# Fitting a nanobody to a mixed surface on a DNA repair methyltransferase

A binder for this site has to serve two kinds of chemistry at once. Proline, leucine, isoleucine and cysteine offer nonpolar surface, but lysine, arginine and glutamates lie close by, and their charges are costly to bury without partners. The target is the methylated-DNA--protein-cysteine methyltransferase from Cellvibrionales, possibly a single domain of it, and the binder is a 116-residue nanobody.

Target sequence: MTIHALAMESPLGKLQLVSEADYLIELNWEGAHKVLNSTARSEPVVLTTAAHELSQFFSGQRYEFSVPIKPKGTAFQLSVWRELQAIPWGMTCSYRDIAERLGKPTGSRAVGGAVGRNPIPVIIPCHRIVGASGALTGFSGGLQNKKILLECEGNRL

Starting nanobody: QVQLVESGGGLVQPRGSLRLSCAASGFTFSRRVMSWYRQAPGKEREMVSTISLDGDITNYSDSVKGRFTISRDNAKNTVYLHMNSLKPEDTAVYYCNALGIRDAPWGQGTQVTVSS

Predicted complex (target, then binder):
């Protein structure tokens, strides 16, 4: 399977989108971009679609993503990331809320670990997890980017 | 209804400076992240700069870092772009945008032309 990448400028800095087999598999922050051995070719449609949808998302013209994603992870991680995708634009949840949805009400620490390993931030909206009082918690893109994302979604912190 | 009115563009020589303004109405300006975008002829509109609600976080595209400064005045519902060390490749129509507003229209933009 050939891995492709596309970089794009964004309100959150320069992002790298990574695809495999017509699925988006990663969104990497500036400073965490992968060096790939890909040959010169037109970018796959999945990458140009993801970039277009992200641009629409940041400019307020899109609230849900249609680009196909296939994050790689354990069964538990995949279940957490699926629950994150159910958090609507403009809403937030706690780690406890996610743990309860998964039937593991004492599992907030394990949920936090899975949230932190989200390979496709923004599109899988891990930024929508906040502390019980609305306080910011960890985020793979840094708390400044989490604040920008939450503010773009109409939240004041 | 949301309105965004850009101004301050013009013709300027290389290494010159301009200050763009964007007057906003129809939404709670202090509750919205603001961005500047630009569109050169034959190109897609591209992000230039972004500013948080209270201005404590700013981001810039690589092509303008160190030369442009975004700022906002929440009392005046206005976002600014101070452009220094202008280059011919900065020639474009510049637009502001309030991020996260559903279906917010683009303004008319303001033309910046840097002579070569």

Every structure here is a computer model, and every binding effect is predicted from those models rather than measured. Numbering is sequential along each chain and follows no antibody scheme. Each candidate makes one or two swaps in the parent sequence, meaning the best nanobody so far, and is compared with it.

## CDR2 and the target's helix

At the outset, the nanobody's CDR2 lies along the target helix bearing Lys147, Ile148 and Glu151, while its framework and CDR3 meet the target's Pro11.

The first candidate combines p.Arg32His and p.Asp54Asn. Bottom line on this pair: far poorer predicted binding. In the parent sequence, Arg32 of CDR1 only grazes the target, while Asp54 of CDR2 forms a salt bridge with the target's Lys147. Asparagine has a similar shape but lacks the charge for that bridge. The variant cannot be placed reliably on the target, and either swap could be responsible.

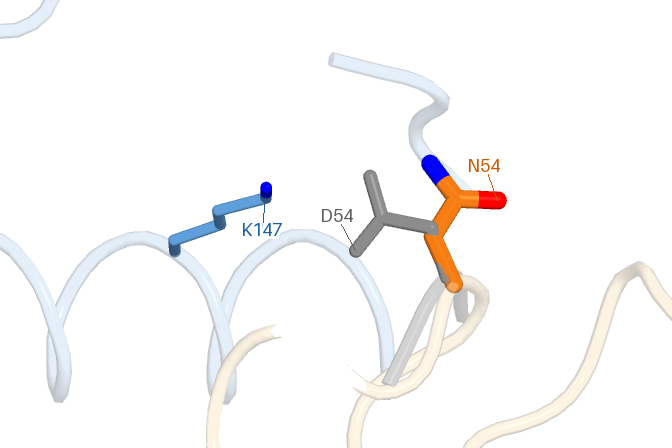
The p.Asp54Asn swap beside the target's Lys147, with the old side chain in gray, the new one in orange and target residues in blue. Dashes in these pictures mark polar contacts in a single prediction; some don't hold up in repeat predictions, and the text doesn't count them.

For the p.Ser52Gly variant, the predicted affinity declines. Serine and glycine both just brush the target's Ile148 and Glu151. The nanobody's Val33 gains contact with that isoleucine, but the backbone of its Leu53 loses a hydrogen bond to the glutamate. Glycine may loosen the loop that presents this bond.

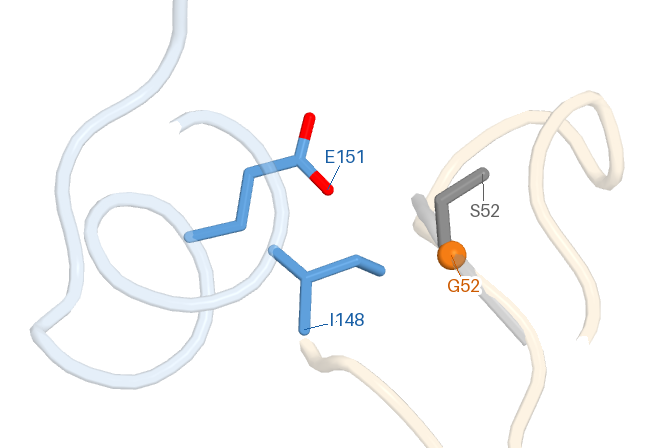
The p.Ser52Gly swap with the target's Ile148 and Glu151.

The variant combining p.Ser52Gly with p.Ala104Ser shows poorer modelled binding. In CDR3, Ala104 has no lasting contact, whereas Ser104 hydrogen-bonds through its backbone to the target's Gln61. The nanobody's Trp106 also reaches the target's Ser59. These additions apparently fail to make up for Gly52, which now skims only the target's Ile148.

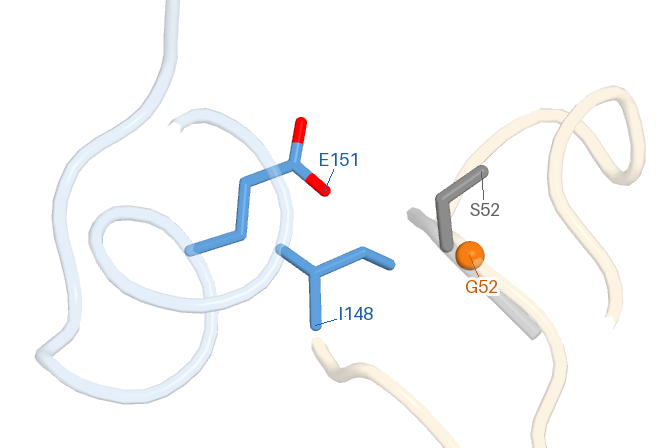
The p.Ser52Gly swap in the double variant, with the target's Ile148 and Glu151.

## The surface around the target's Pro11

Next come p.Asn59Met and p.Asn97Phe. Bottom line on these swaps: improved predicted binding. In CDR2, Asn59 rests on the target's Pro11 and hydrogen-bonds to its backbone. Methionine instead lies against the target's Leu12, and the nanobody's Thr50 takes over the hydrogen bond. In CDR3, Phe97 presses on the target's Ser59, which asparagine hardly reaches. The nanobody's Ser61 and Asp62 leave the target's Glu9.

The pair plausibly adds nonpolar contact while keeping a partner for the proline's backbone, though this comparison cannot divide the credit. Both swaps enter the parent sequence.

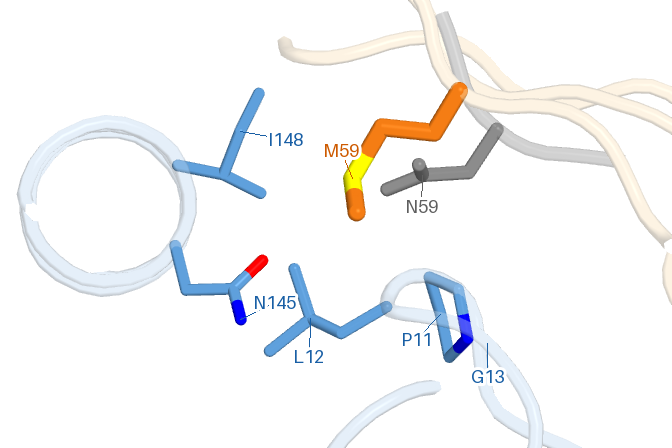
The p.Asn59Met swap among the target's Pro11, Leu12, Gly13, Asn145 and Ile148.

For the variant with p.Met59Asn and p.Leu99Val, the computed affinity falls. Asparagine trades contact with the target's Leu12 for its former hydrogen bond, and the nanobody's Thr50 loses that bond. In CDR3, Leu99 touches the target's Pro11 and Cys152, but valine here keeps only the cysteine. The nanobody's Ile57 also slips off the target's Ile148. Nonpolar packing seems thinner, although this candidate alone cannot show which swap is responsible.

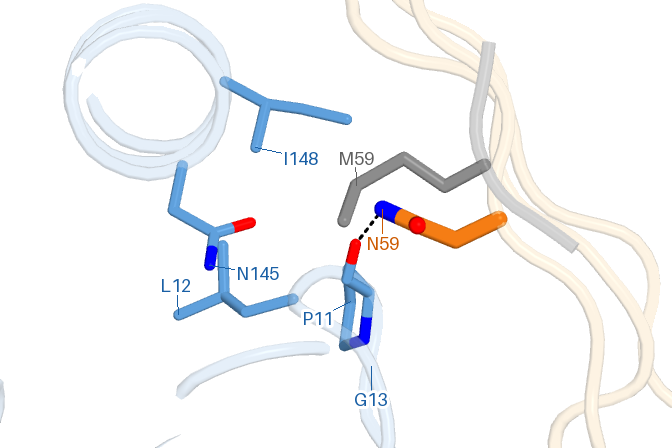
The p.Met59Asn swap among the target's Pro11, Leu12, Gly13, Asn145 and Ile148.

## The helix face and the rim

The variant carrying p.Arg32Leu and p.Ile57Asp shows far poorer predicted binding. In the parent sequence, Arg32 is only marginally in touch with the target's Cys152, while Ile57 of CDR2 lies across the target's Gln144, Lys147 and Ile148. Aspartate might seem a good partner for lysine, but it offers little to a nonpolar surface and is costly to strip of water. No dependable bound arrangement emerges, and the loss of Arg32 may also contribute.

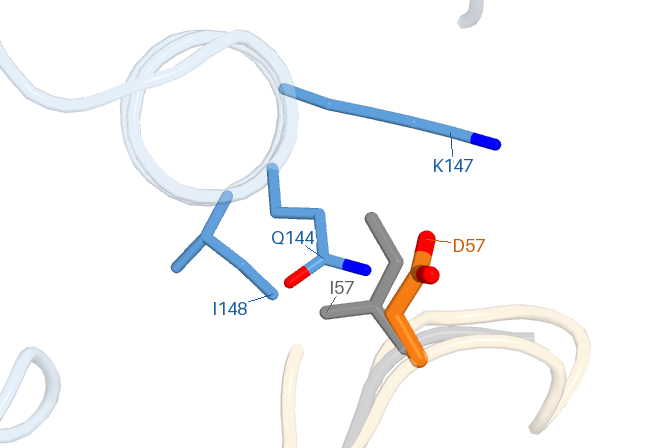
The p.Ile57Asp swap, with the variant laid onto the parent's pose, beside the target's Gln144, Lys147 and Ile148.

Another candidate pairs p.Arg31Ile with p.Asp103Gln. Bottom line on the combination: much weaker expected binding. Arg31 of CDR1 lies against the target's Arg156 despite their shared charge, while isoleucine makes no persistent contact. In CDR3, Asp103 has a backbone-to-backbone hydrogen bond with the target's Gly60, but glutamine merely grazes the target's Gln61. Two attachments disappear together, and either loss could matter.

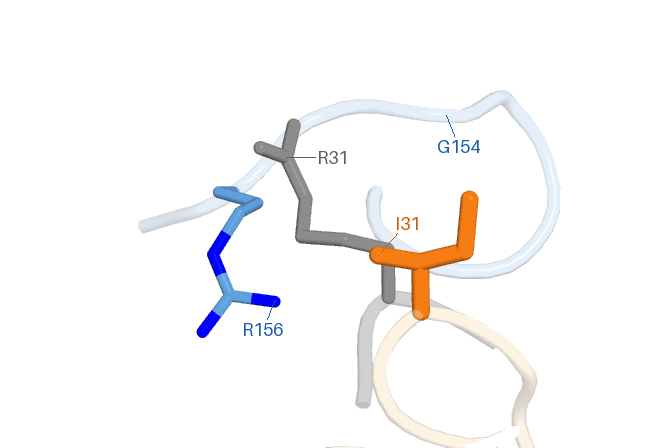
The p.Arg31Ile swap with the target's Gly154 and Arg156.

For p.Ala104Ser on its own, the modelled affinity declines. Alanine lightly touches the target's Ser59, and serine holds no contact this time. So small a difference does not explain the result.

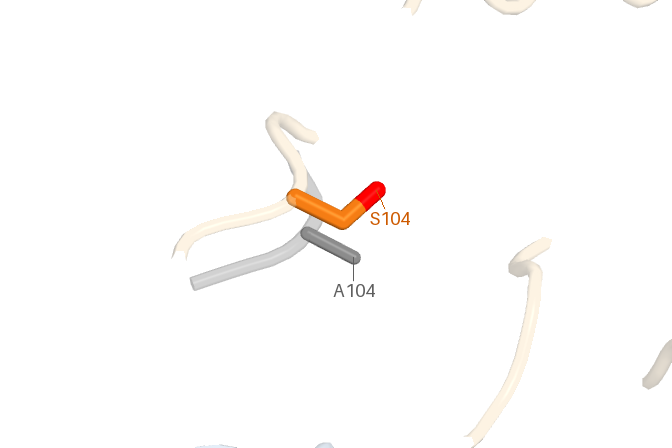
The p.Ala104Ser swap, with no target residue near enough to be drawn.

The variant with p.Arg31Asp and p.Ala104His shows weaker predicted binding. Aspartate turns the like-charge pairing with the target's Arg156 into a salt bridge, and the nanobody's Ser30 and Leu53 also engage that arginine. His104 loses alanine's faint contact with the target's Ser59. The contacts look favorable and leave the decline unexplained. An exposed salt bridge may be worth little in water, or the histidine may cancel its benefit.

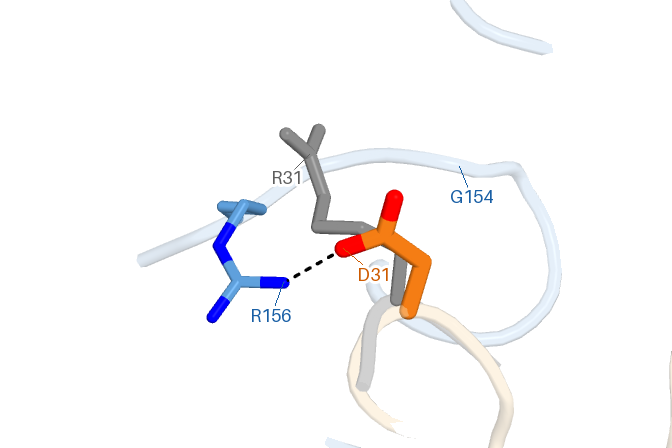
The p.Arg31Asp swap with the target's Gly154 and Arg156.

Now p.Ser52Gly is joined by p.Ile57Lys. Bottom line on this pairing: far poorer computed binding. The model settles on no trustworthy complex. Lysine would bring a positive charge to where isoleucine meets the target's Lys147 and Ile148, which probably suits neither. Gly52 was already unfavorable alone, so the lysine cannot take all the blame.

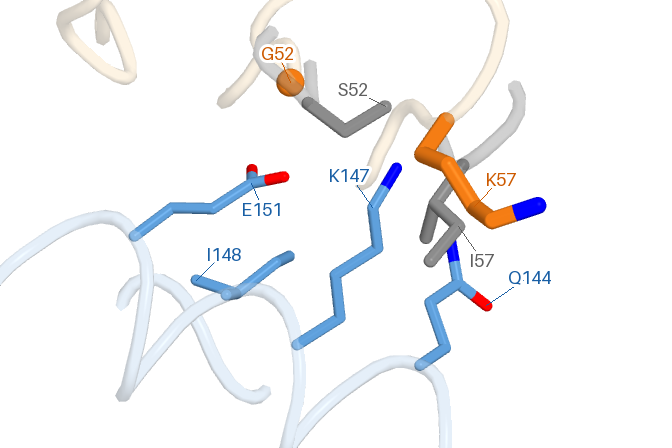
The p.Ile57Lys and p.Ser52Gly swaps with the target's Gln144, Lys147, Ile148 and Glu151.

## The nonpolar contacts of CDR2 and CDR3

For the p.Leu99Val variant, the predicted affinity improves. Valine keeps leucine's contacts with the target's Pro11 and Cys152 and adds the target's Phe58. The nanobody's Gly100 gains a backbone-to-backbone hydrogen bond with that phenylalanine, and the backbone of its Met47 bonds to the target's Glu9. Its Arg102 stops leaning on the target's Tyr63.

The shorter side chain may let CDR3 settle closer, and Val99 joins the parent sequence. The same valine fared worse alongside Asn59, which points to the value of the nanobody's Met59.

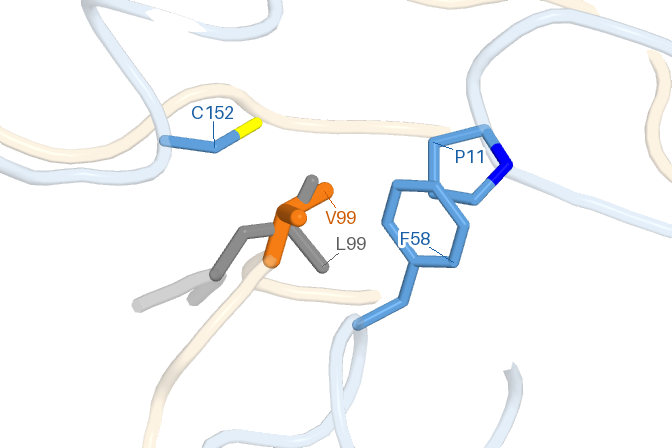
The p.Leu99Val swap with the target's Pro11, Phe58 and Cys152.

The variant combining p.Ile57Trp and p.Ile101Asn shows far poorer modelled binding. Tryptophan still meets the target's Gln144 and Lys147 but loses Ile148, suggesting that its broad ring fits this helix face badly. In CDR3, Asn101 skims the target's Ser59 and Gly60 just as isoleucine does, though an effect on the loop itself cannot be excluded.

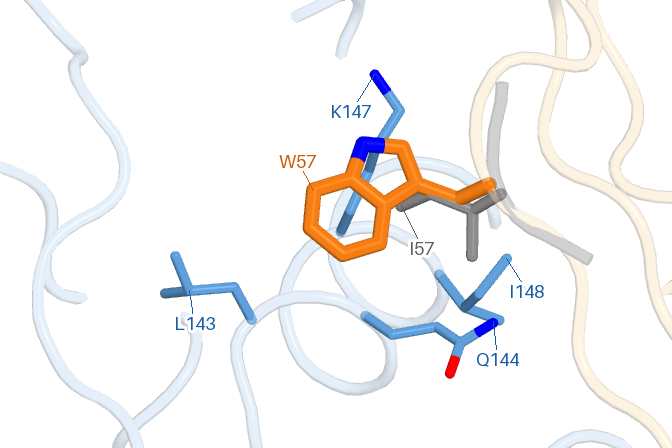
The p.Ile57Trp swap with the target's Leu143, Gln144, Lys147 and Ile148.

The next candidate carries p.Met59Ile and p.Val99Trp. Bottom line on the two: a large predicted loss of binding. Each residue touches more of the target, with Ile59 adding the target's Pro11 and Ile148, and Trp99 adding the target's Phe57. Meanwhile, the nanobody's Glu46 and Met47 lose their hold on the target's Glu9. Extra bulk may push the framework out of position, though the two swaps are not separated.

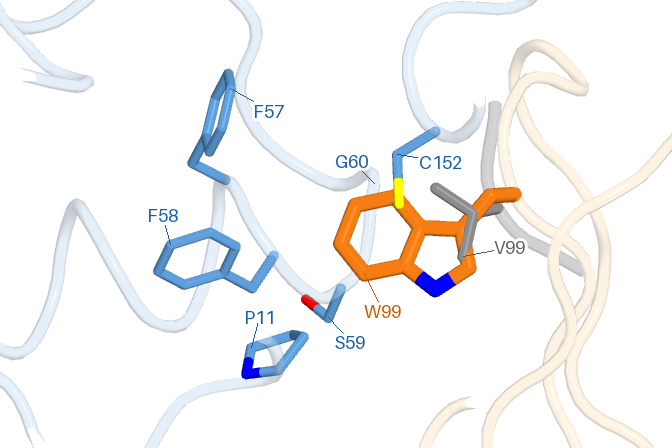
The p.Val99Trp swap, with the old binder laid onto the new pose, among the target's Pro11, Phe57, Phe58, Ser59, Gly60 and Cys152.

For the variant with p.Ile57Val and p.Phe97Ile, the expected affinity holds about steady. Valine preserves the contacts with the target's Gln144, Lys147 and Ile148, so a slightly smaller branched side chain appears sufficient. Ile97 gives up phenylalanine's contact with the target's Ser59 at no evident net cost. The parent sequence is retained.

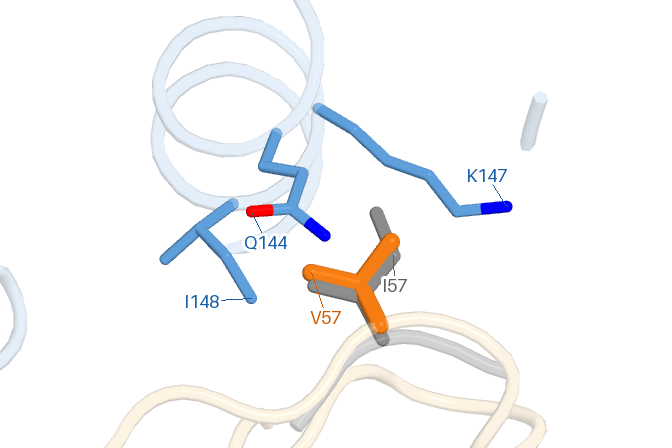
The p.Ile57Val swap with the target's Gln144, Lys147 and Ile148.

The p.Val99Thr variant shows far poorer predicted binding. Threonine has nearly valine's shape, with a hydroxyl replacing one methyl group, yet it loses the target's Pro11 and Phe58 and keeps only Cys152. Farther away, the nanobody's Arg31 loses a hydrogen bond to the backbone of the target's Gly154. This single swap suggests that the pocket needs nonpolar character as well as the right size.

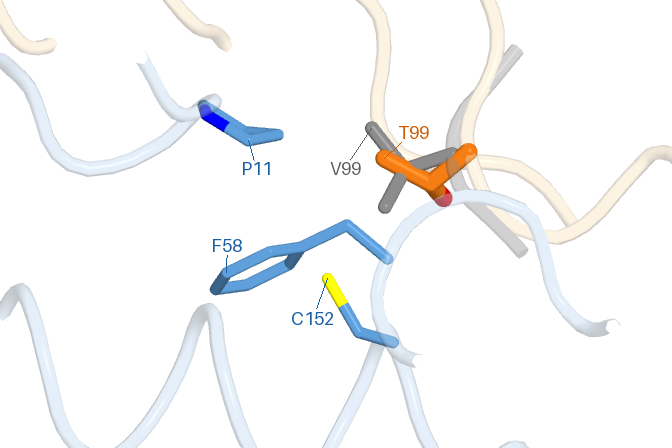
The p.Val99Thr swap with the target's Pro11, Phe58 and Cys152.

## CDR3 beside the target's Ser59 and Gly60

Here p.Phe97Ile is paired with p.Ile101Val. Bottom line on this candidate: predicted binding essentially unaffected. Ile97 again lacks phenylalanine's contact with the target's Ser59. Val101 still brushes that serine but no longer the target's Gly60. Neither contact seems to bear much load, and the parent sequence stays as it is.

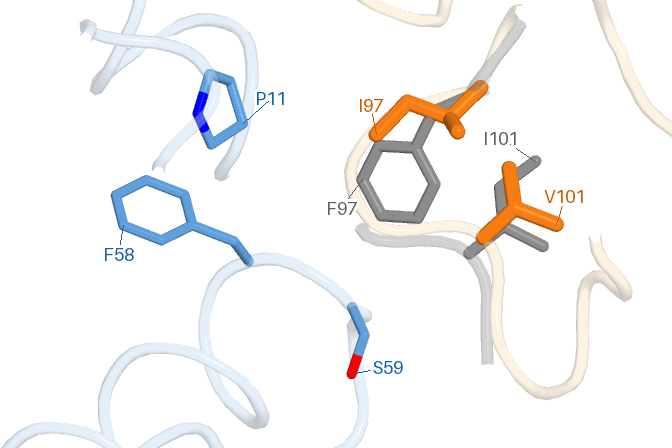
The p.Phe97Ile and p.Ile101Val swaps with the target's Pro11, Phe58 and Ser59.

For the p.Arg102Ile variant, the computed affinity drops sharply. Arginine only grazes the target's Ser59, Gly60 and Gln61, whereas isoleucine sits against the glycine. The nanobody's Arg31 again loses its hydrogen bond to the target's Gly154. The local contacts do not account for so large a drop, which may reflect a shift in the loop or in the whole pose.

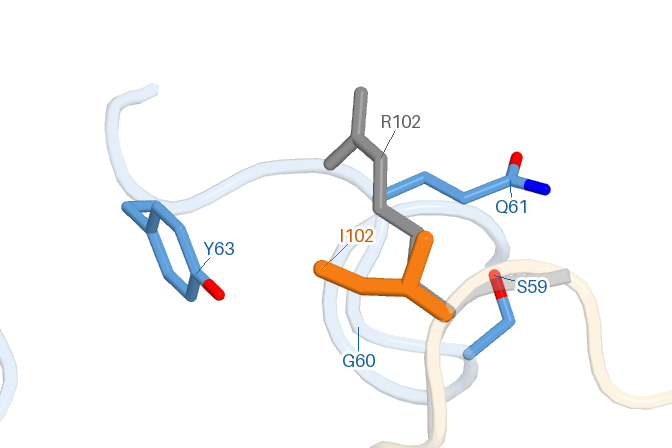
The p.Arg102Ile swap with the target's Ser59, Gly60, Gln61 and Tyr63.

## The complete interface

The best design carries p.Asn59Met, p.Asn97Phe and p.Leu99Val. It is predicted to bind far better than the starting nanobody, and its interface is modelled with confidence.

Final nanobody: QVQLVESGGGLVQPRGSLRLSCAASGFTFSRRVMSWYRQAPGKEREMVSTISLDGDITMYSDSVKGRFTISRDNAKNTVYLHMNSLKPEDTAVYYCFAVGIRDAPWGQGTQVTVSS

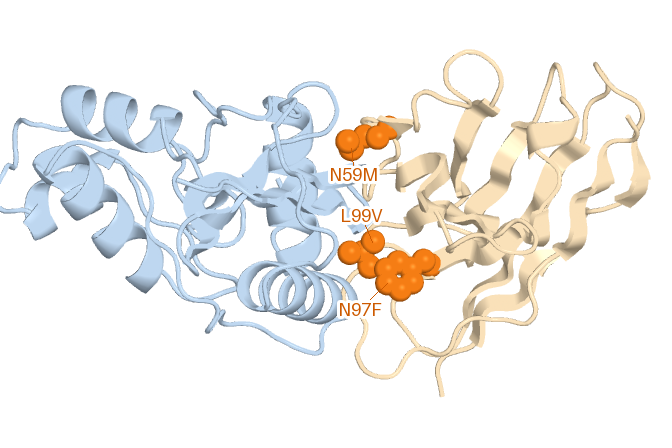
The whole final complex, with the target in pale blue, the nanobody in pale orange and the side chains that differ from the start as orange spheres.

The predictions favor well-fitted nonpolar side chains at the center of this site. Nanobody position 99 does best with valine against the target's Pro11, Phe58 and Cys152. Position 59 favors methionine against the target's Leu12, with the nanobody's Thr50 supplying the nearby backbone hydrogen bond. Position 57 suits isoleucine or valine on the target's helix, while position 97 accepts phenylalanine or isoleucine.

Around that center, the predictions favor keeping the nanobody's Ser52, Arg102 and Ala104, although each barely meets the target, and they argue against a polar residue at its position 99. More tentatively, since these swaps came in pairs, they discourage charge at nanobody position 57, tryptophan at 57 or 99, and replacing its Arg31 or Arg32. An added salt bridge or a broader contact is not enough by itself to improve predicted binding.